The target is a thioester dehydrase from Shewanella, possibly a single domain of it, with the sequence: MIESQLPRVLERQVEEQQVRLLLALDAGLPFFQGHFPAQPVLPGVAQLDWAIRFGCDYFGYDAEVATLEVLKFQQLMLPDTKIELLLNNQPGQNKFSFSYQLGDSRFASGRVLLAKGEH

The starting design is a 76-residue minibinder with the sequence: MSLKLLIKIFKNVLKNAEKEKDKEIQKLNIAFFLVGSGLSKEDAYKILMEALKISKKEAKKIYNELEEEYKELLKQ

Folding the sequences together gives this model.
């Protein structure tokens, strides 16, 4: 079972179908100590877990994740940095997209597809 | 996140990596998911075995190669 601690949110802009969060990647987060001692980086599953948890909370999804689509990991996310997380809902399609970015730099992105029902 | 879901996600990562023309980005996406994701080695082996229909021995070999490539990327 993979579980992650949520990062500090330094800024937030919440709209009906769009959320922007500025996240602090504090070096003290437990993910950096075990991954990897020589060069700490934010693990991919933490990036996905944060996007899923924030997106589901803000957009009101309570269903399980069915899959993730169009996943791209482009740059490593390092400790003691700030990263924007942009969430865009596609209401009626049980989908939302996420993007980790800062300025013109793109770090990771994808689309979360929620399960239609609990059956 | 269940192993079943992780296998589905990894198959999507492979599909997208096959379309990627930049070999460094292709390697990053694959290695980042399996090695850089925080998964245990045992879970990563299971994902490789199921997604590629290979033995555990071959999965360990592939994982070790990806791990070395990921460490080289960290040095940059």
């Amino acid at each position: 079972m993979i579980e992650s601690q949520l990062p500090r949110v330094l800024e937030r802009q919440v709209e009906e179908q769009q959320v922007r969060l500025l996240l602090a990647l504090d070096a003290g987060l437990p993910f950096f100590q075990g991954h990897f001692p020589a060069q700490p980086v934010l693990p991919g599953v933490a990036q996905l877990d944060w996007a899923i948890r924030f997106g589901c909370d803000y957009f009101g999804y309570d269903a399980e994740v069915a899959t993730l689509e169009v996943l791209k990991f482009q740059q490593l996310m390092l400790p003691d940095t700030k990263i924007e997380l942009l969430l865009n809902n596609q209401p009626g399609q049980n989908k939302f997209s996420f993007s980790y970015q800062l300025g013109d730099s793109r770090f990771a992105s994808g689309r979360v597809l929620l399960a239609k029902g609990e059956h | 996140m269940s192993l079943k879901l992780l296998i589905k996600i990894f198959k999507n990562v492979l599909k997208n990596a096959e379309k990627e023309k930049d070999k460094e980005i292709q390697k990053l996406n694959i290695a980042f998911f399996l090695v850089g994701s925080g998964l245990s080695k045992e879970d990563a082996y299971k994902i490789l075995m199921e997604a590629l229909k290979i033995s555990k021995k071959e999965a360990k070999k592939i994982y070790n190669e990806l791990e070395e490539e990921y460490k080289e990327l960290l040095k940059q």

The site combines a stretch of strand and loop from target Val65 to Leu76, a helix bearing Gly44, Val45 and Leu48, and a loop containing His35, Phe36 and Gln39. The binder's first helix lies along target Val65 to Leu71, and its second covers target Phe73. The following binder loop makes backbone hydrogen bonds near the start of the target helix, while the binder's fourth helix reaches target Phe36.

All structures and outcomes here are computed, and none is measured experimentally. Each mutant of the binder is built on and compared with the best design so far, called the baseline.

The first mutation, N29M, replaces an asparagine in the second helix that rests against target Phe73 and hydrogen bonds to its backbone. The calculation rates the mutant about the same as the starting design, which remains the baseline. The methionine cannot be placed reliably, so what compensates for the missing amide, if anything, is unclear.

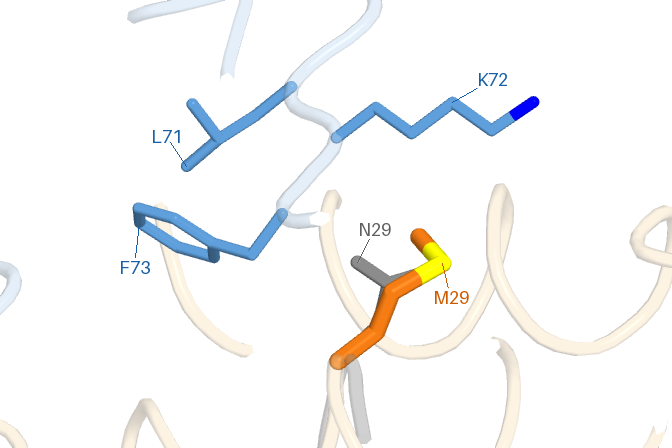
N29M is shown with target Leu71, Lys72 and Phe73, with the old side chain in gray, the new one in orange and target residues in blue. Dashes in these pictures mark polar contacts in a single prediction; some don't hold up in repeat predictions, and the text doesn't count them.

F32W enlarges a ring on the same helix that contacts target Gly44, Gln47, Phe73 and Leu76. Predicted binding is essentially unchanged, and the mutation is not kept. The tryptophan retains target Phe73 and Leu76 but loses Gly44 and Gln47, suggesting that the extra ring area finds little use.

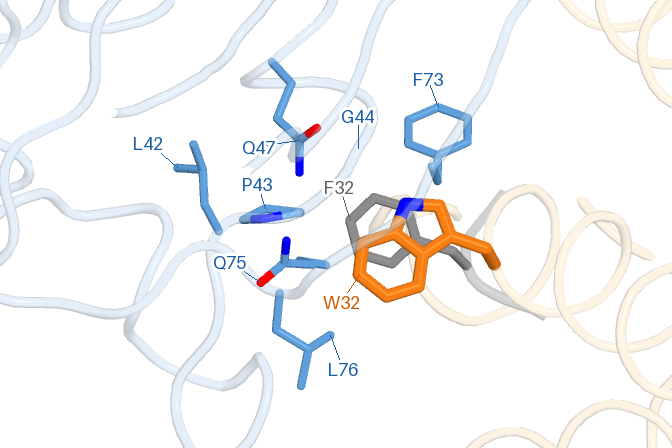
F32W is shown among target Gly44, Gln47, Phe73 and Leu76.

N29T puts threonine in place of the asparagine that bonds to the backbone of target Phe73. This mutation is predicted to stabilize the complex greatly, and the mutant becomes the baseline. Binder Thr29 preserves the hydrogen bond and lies against target Lys72. Elsewhere, binder Glu20 gains a salt bridge to that lysine, binder Asn12 bonds to the backbone of target Leu68, and binder Asn16 meets target Val70. The compact side chain may let both helices settle more closely along the target.

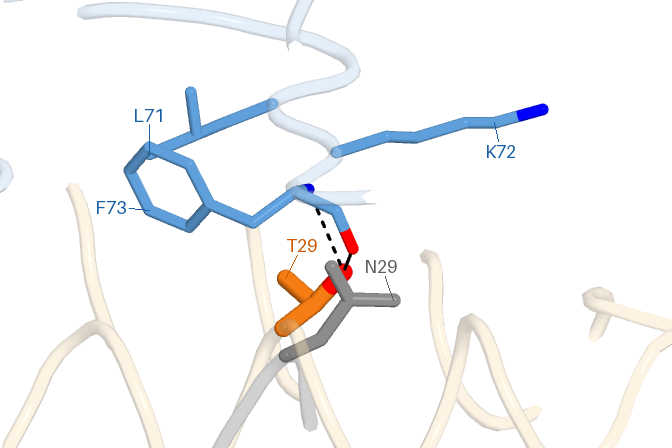
N29T is shown beside target Leu71, Lys72 and Phe73.

T29Y exchanges that threonine, with its contacts to target Lys72 and Phe73, for a large aromatic residue. The mutant is expected to be a much weaker binder, so Thr29 stays. The tyrosine's position is uncertain, but its hydroxyl probably lies too far from the helix to reproduce the short-range hydrogen bond.

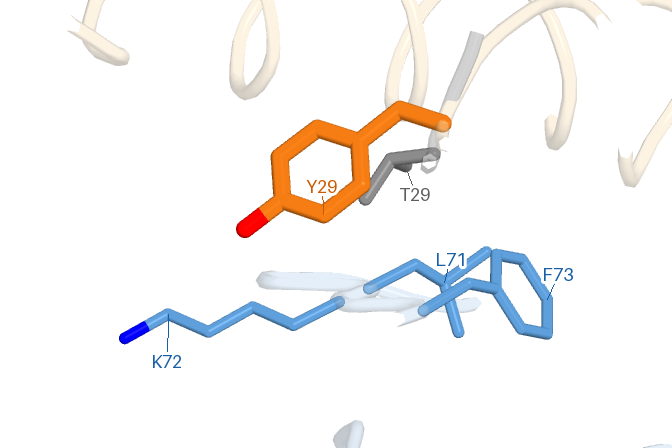
T29Y appears with target Leu71, Lys72 and Phe73.

At the binder's N-terminus, M1V shortens a methionine that touches target Leu48. The change is disfavored by the calculation and is dropped. Valine makes no lasting contact with the target, probably because it is too short to reach this hydrophobic surface.

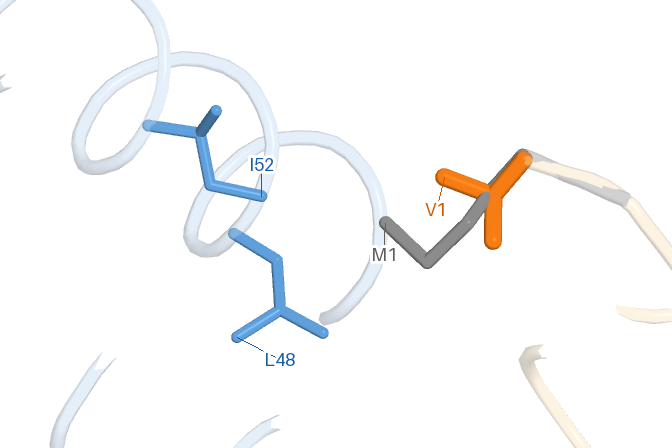
M1V is shown with target Leu48 and Ile52.

S37G removes the side chain of a loop serine that sits against target Gly44 and shares a backbone hydrogen bond with target Val45. The mutant is expected to be a stronger binder and is carried forward. Binder Gly37 bonds to the backbones of both residues, although binder Gly36 loses its bond to target Gly44 and binder Leu5 loses contact with target Thr67. Glycine's small size and conformational freedom may improve the loop's fit at the start of the target helix.

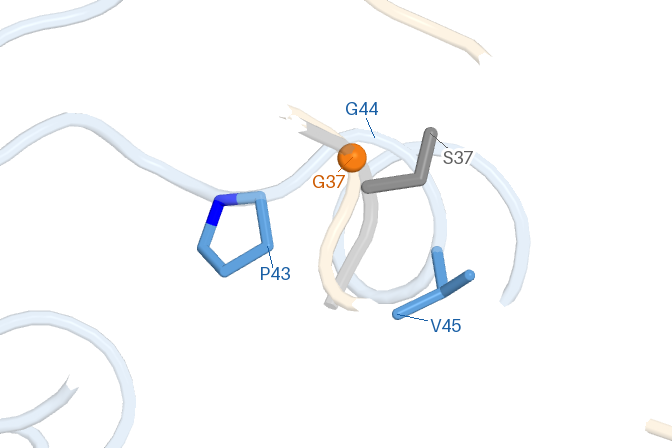
S37G is shown next to target Pro43, Gly44 and Val45.

The next mutant combines K21P, at a loop position without persistent target contact, and L28F, at a second-helix leucine touching target Phe73, Gln74 and Gln75. The pair is favored by the calculation, and both enter the baseline. Binder Phe28 extends the contact to target Leu76, and binder Gly36 recovers its bond to target Gly44. The proline stays off the target. Broader coverage by the ring is a plausible cause, but a stiffer loop could also contribute.

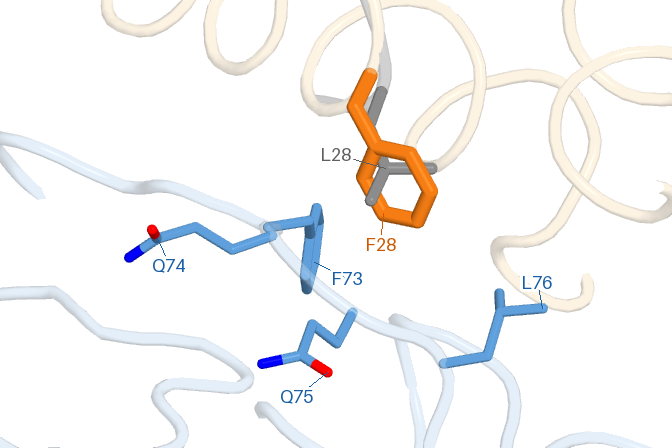
L28F is shown against target Phe73, Gln74, Gln75 and Leu76.

L5M and L6A alter adjacent leucines in the first helix, of which the former contacts target Val65 and the latter grazes target Val45. Together they are predicted to destabilize the complex, and neither is kept. The methionine shifts to target Ala66 and Thr67, while the alanine has no steady partner. Binder Met1 loses target Leu48, and binder Asn12 loses its hydrogen bonds to target Thr67 and Leu68, suggesting that the helix sits less well.

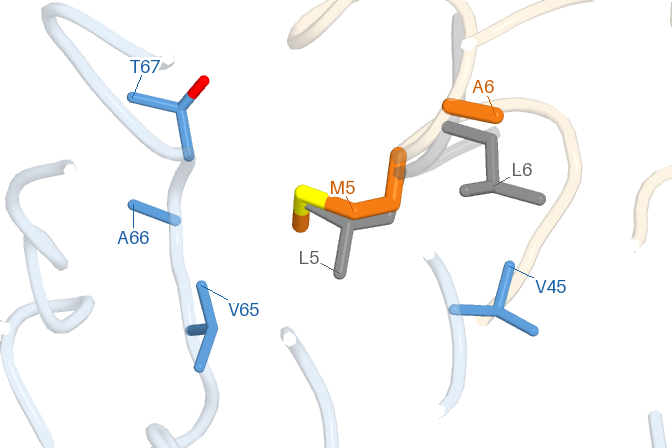
L5M and L6A appear with target Val45, Val65, Ala66 and Thr67.

N16Q lengthens a first-helix amide lying against target Val70, while Y70F removes the hydroxyl from a fourth-helix tyrosine that now only brushes target Val41 and Leu76. The calculation favors this mutant, which becomes the baseline. Binder Gln16 keeps the same partner, and binder Phe70 engages target Phe36. A less polar ring may suit that aromatic neighbor, although the two mutations are not tested separately.

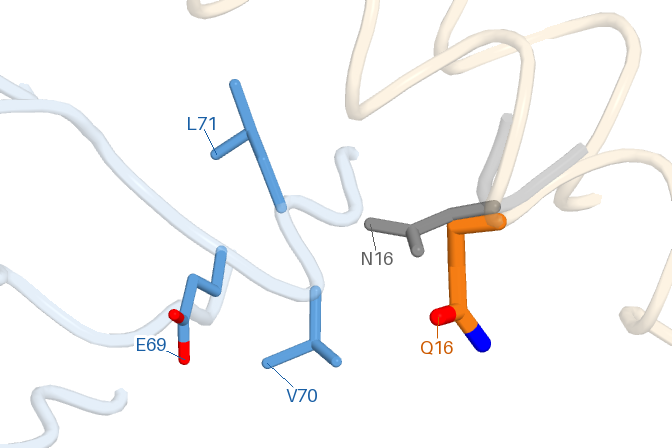
N16Q is shown beside target Glu69, Val70 and Leu71.

M1L places a branched residue of similar size where the terminal methionine meets target Leu48. A weaker binder is expected, and the baseline keeps methionine. Leucine touches both Val45 and Leu48 of the target, so the contacts alone do not explain the result. Taken with M1V, it hints that a flexible, unbranched chain fits best.

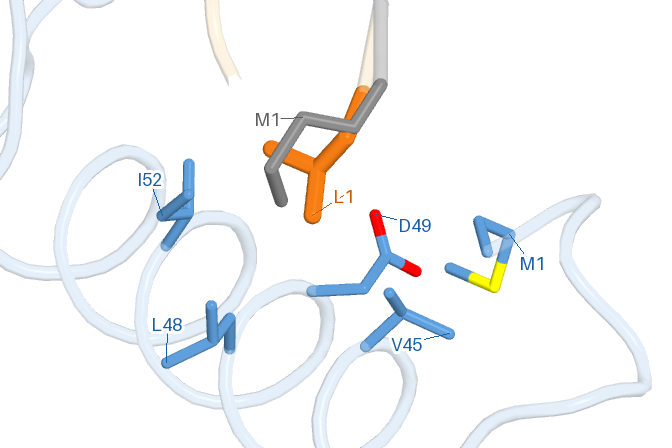
M1L is shown with target Val45, Leu48, Asp49 and Ile52.

F33M replaces a second-helix ring that lies against target Leu71 and Phe73, and L39A trims a loop leucine that covers target Val45. The combination is predicted to destabilize the complex severely and is discarded. Binder Met33 retains only target Phe73, and the alanine loses its hold on the target, though binder Phe70 gains target Leu76. Reduced hydrophobic burial at either or both positions is the likely cost.

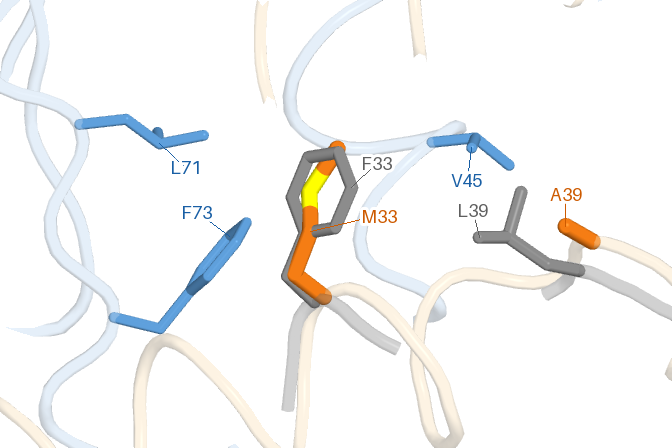
F33M and L39A appear with target Val45, Leu71 and Phe73.

F32M substitutes a flexible chain for the ring that now contacts target Pro43, Gly44, Phe73 and Leu76. It is predicted to stabilize the complex and joins the baseline. Binder Met32 touches only target Pro43 and Phe73, and binder Gly37 loses its bond to target Gly44, but binder Phe70 gains target Leu76. Since tryptophan brought no benefit, adaptable shape may matter more here than size, perhaps by making room for the fourth helix.

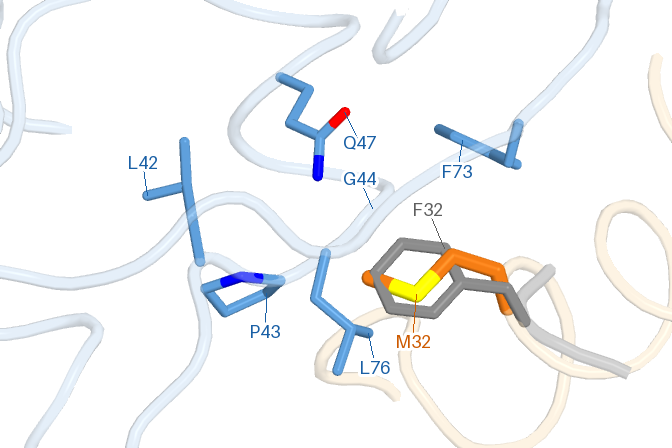
F32M is shown among target Pro43, Gly44, Phe73 and Leu76.

In the fourth helix, L74E introduces a charge where leucine contacts target Phe36 and Gln39. The mutant is disfavored by the calculation and set aside. Glutamate only skims target Phe36, Gln39 and Leu76, and binder Gly36 loses its hydrogen bond to target His35. A carboxylate is costly to remove from water and probably covers this largely nonpolar patch poorly.

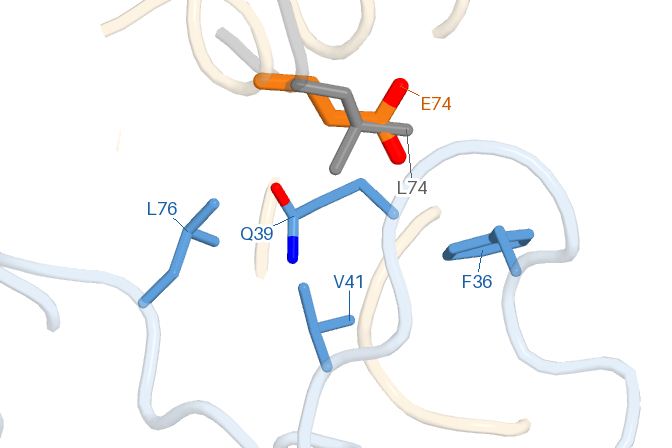
L74E is shown near target Phe36, Gln39, Val41 and Leu76.

F33Y adds a hydroxyl to the ring against target Leu71 and Phe73, while F70R replaces the ring against target Phe36 and Leu76 with arginine. This mutant is expected to be a far weaker binder, and the baseline stands. The tyrosine trades target Phe73 for Leu48, and the arginine keeps only target Phe36. Binder Met1, Met32 and Gly36 also lose their links to target Leu48, Pro43 and His35, respectively. Despite a few new contacts elsewhere, polar groups seem poorly tolerated at one or both positions.

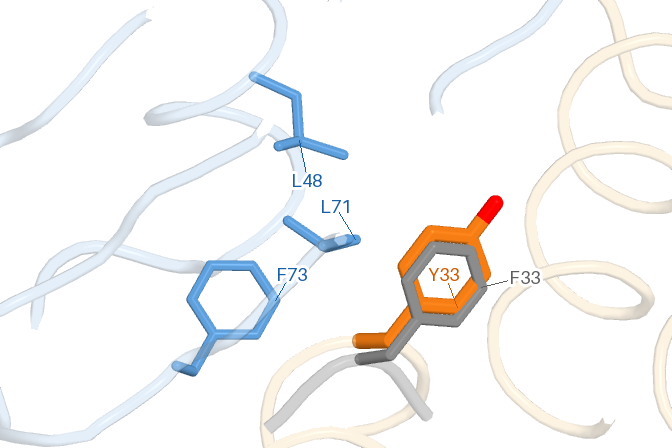
F33Y is shown with target Leu48, Leu71 and Phe73.

K8L and L73F change peripheral residues, a lysine in light contact with target Ala66 and Thr67 and a leucine just reaching target Leu76. The calculation shows no clear preference, so neither is adopted. Both replacements remain at the margin, and binder Leu74 loses target Phe36. Added hydrophobicity apparently offers little where it cannot be buried.

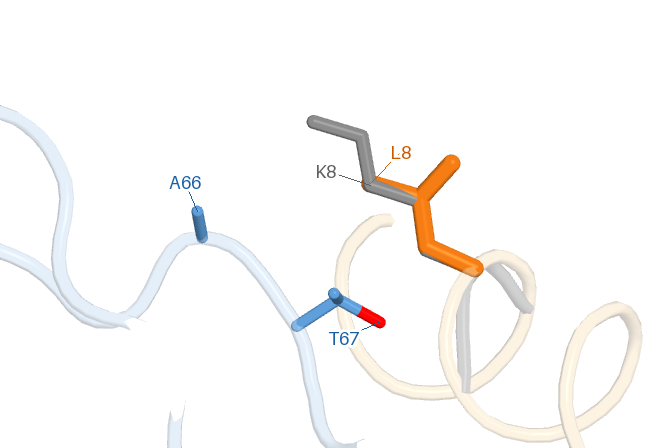
K8L is shown alongside target Ala66 and Thr67.

Q16G deletes the side chain that rests on target Val70. The predicted stability of the complex is about the same, and the baseline retains glutamine. Glycine makes no persistent contact, so this interaction appears dispensable. That points indirectly to Y70F as the more useful half of the earlier pair.

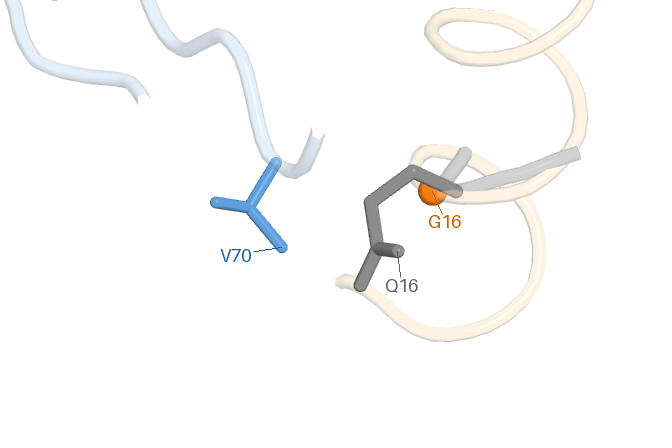
Q16G is shown opposite target Val70.

L5F enlarges the leucine on target Val65, and G36Y adds a ring to a glycine whose backbone bonds to target His35 and Gly44. The calculation strongly disfavors the pair, which is not kept. The phenylalanine adds target Thr67, and the tyrosine meets target Phe36 while preserving the Gly44 bond. However, binder residues 36 and 38 both lose their bonds to target His35, and binder Met32 and Phe33 lose target Pro43 and Phe73, respectively. The added bulk may displace the loop and the adjoining helix.

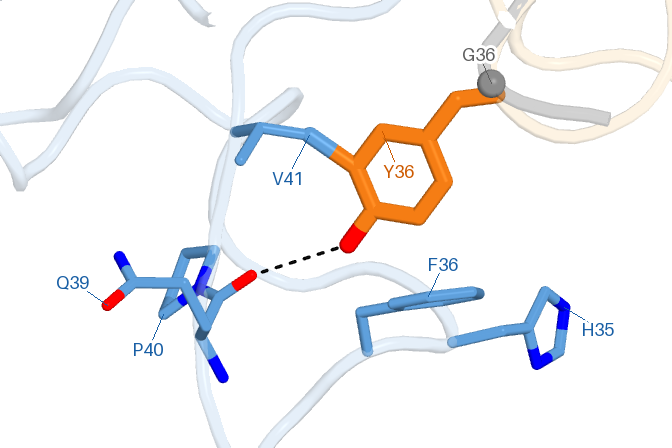
G36Y is shown beside target His35, Phe36 and Gln39.

F70L swaps the ring spanning target Phe36 and Leu76 for a smaller aliphatic group. It is predicted to destabilize the complex, so phenylalanine remains. Leucine reaches only target Phe36, and binder Met32 loses target Pro43, although binder Phe33 gains target Leu48. Together with the tyrosine and arginine variants, this suggests a preference for a side chain that is both broad and nonpolar.

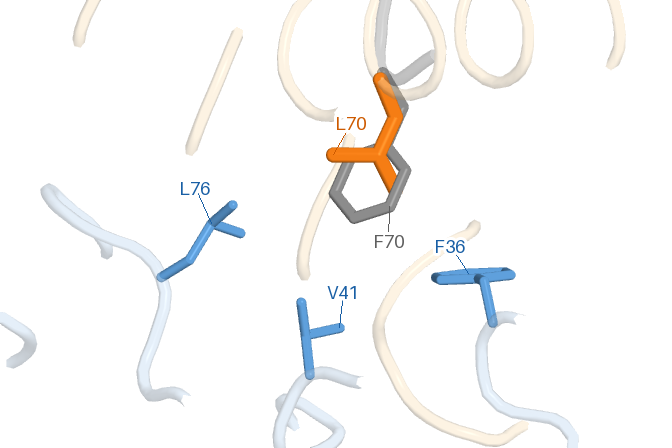
F70L appears with target Phe36, Val41 and Leu76.

N12F replaces the asparagine that hydrogen bonds to target Thr67 and the backbone of target Leu68, and L39A again shortens the leucine on target Val45. The mutant is expected to be a weaker binder and is not carried forward. The new ring rests on target Glu69 without either bond, the alanine makes no steady contact, and binder Gly38 loses its bond to target His35. Lost hydrogen bonding, lost packing or both could be responsible.

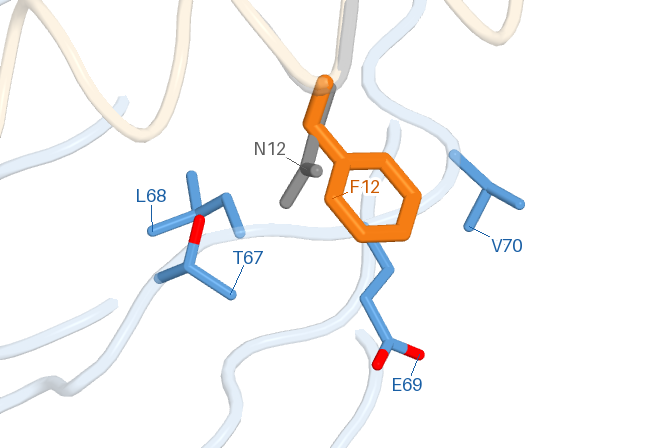
N12F is shown along target Thr67, Leu68, Glu69 and Val70.

The best design carries N16Q, K21P, L28F, N29T, F32M, S37G and Y70F. Its interface is modelled with confidence, and it is expected to be a much stronger binder than the starting design. Its sequence is: MSLKLLIKIFKNVLKQAEKEPDKEIQKFTIAMFLVGGGLSKEDAYKILMEALKISKKEAKKIYNELEEEFKELLKQ

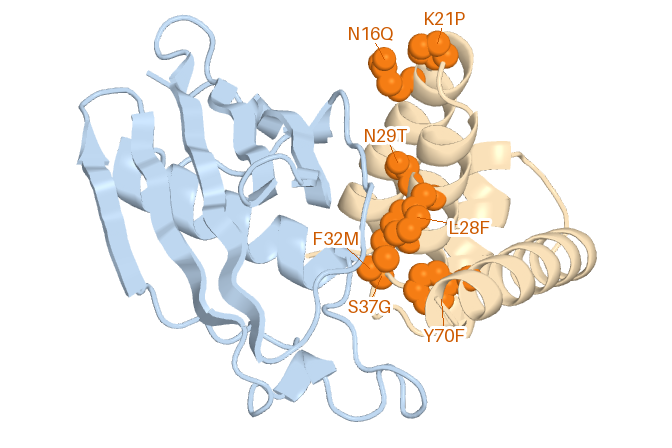
The final complex is shown with the target in pale blue, the binder in pale orange and the side chains that differ from the start as orange spheres.

Against this target, the predictions favor a hydrophobic center bordered by short polar side chains that bond to the target backbone. The clearest single gain comes from threonine at binder position 29, which bonds to target Phe73 and is accompanied by a salt bridge from binder Glu20 to target Lys72. Binder Asn12 serves a similar role at target Thr67 and Leu68. Around target Phe73, the favored binder has phenylalanines at 28 and 33 and a flexible methionine at 32. At target Phe36, it has a nonpolar ring at 70 and a leucine at 74.

Near the target helix, the predictions favor glycines at binder positions 36 to 38, whose backbones bond to target His35, Gly44 and Val45. Binder Leu39 covers target Val45, and binder Met1 reaches target Leu48. The calculations argue against a bulky ring at binder position 29, valine or leucine at 1, leucine at 70 and negative charge at 74. Paired mutations also caution against disturbing binder residues 5, 6 and 12, adding bulk at 36, trimming 33 or 39, or making 33 or 70 more polar. Changes at binder positions 8, 16 and 73 appear to matter little.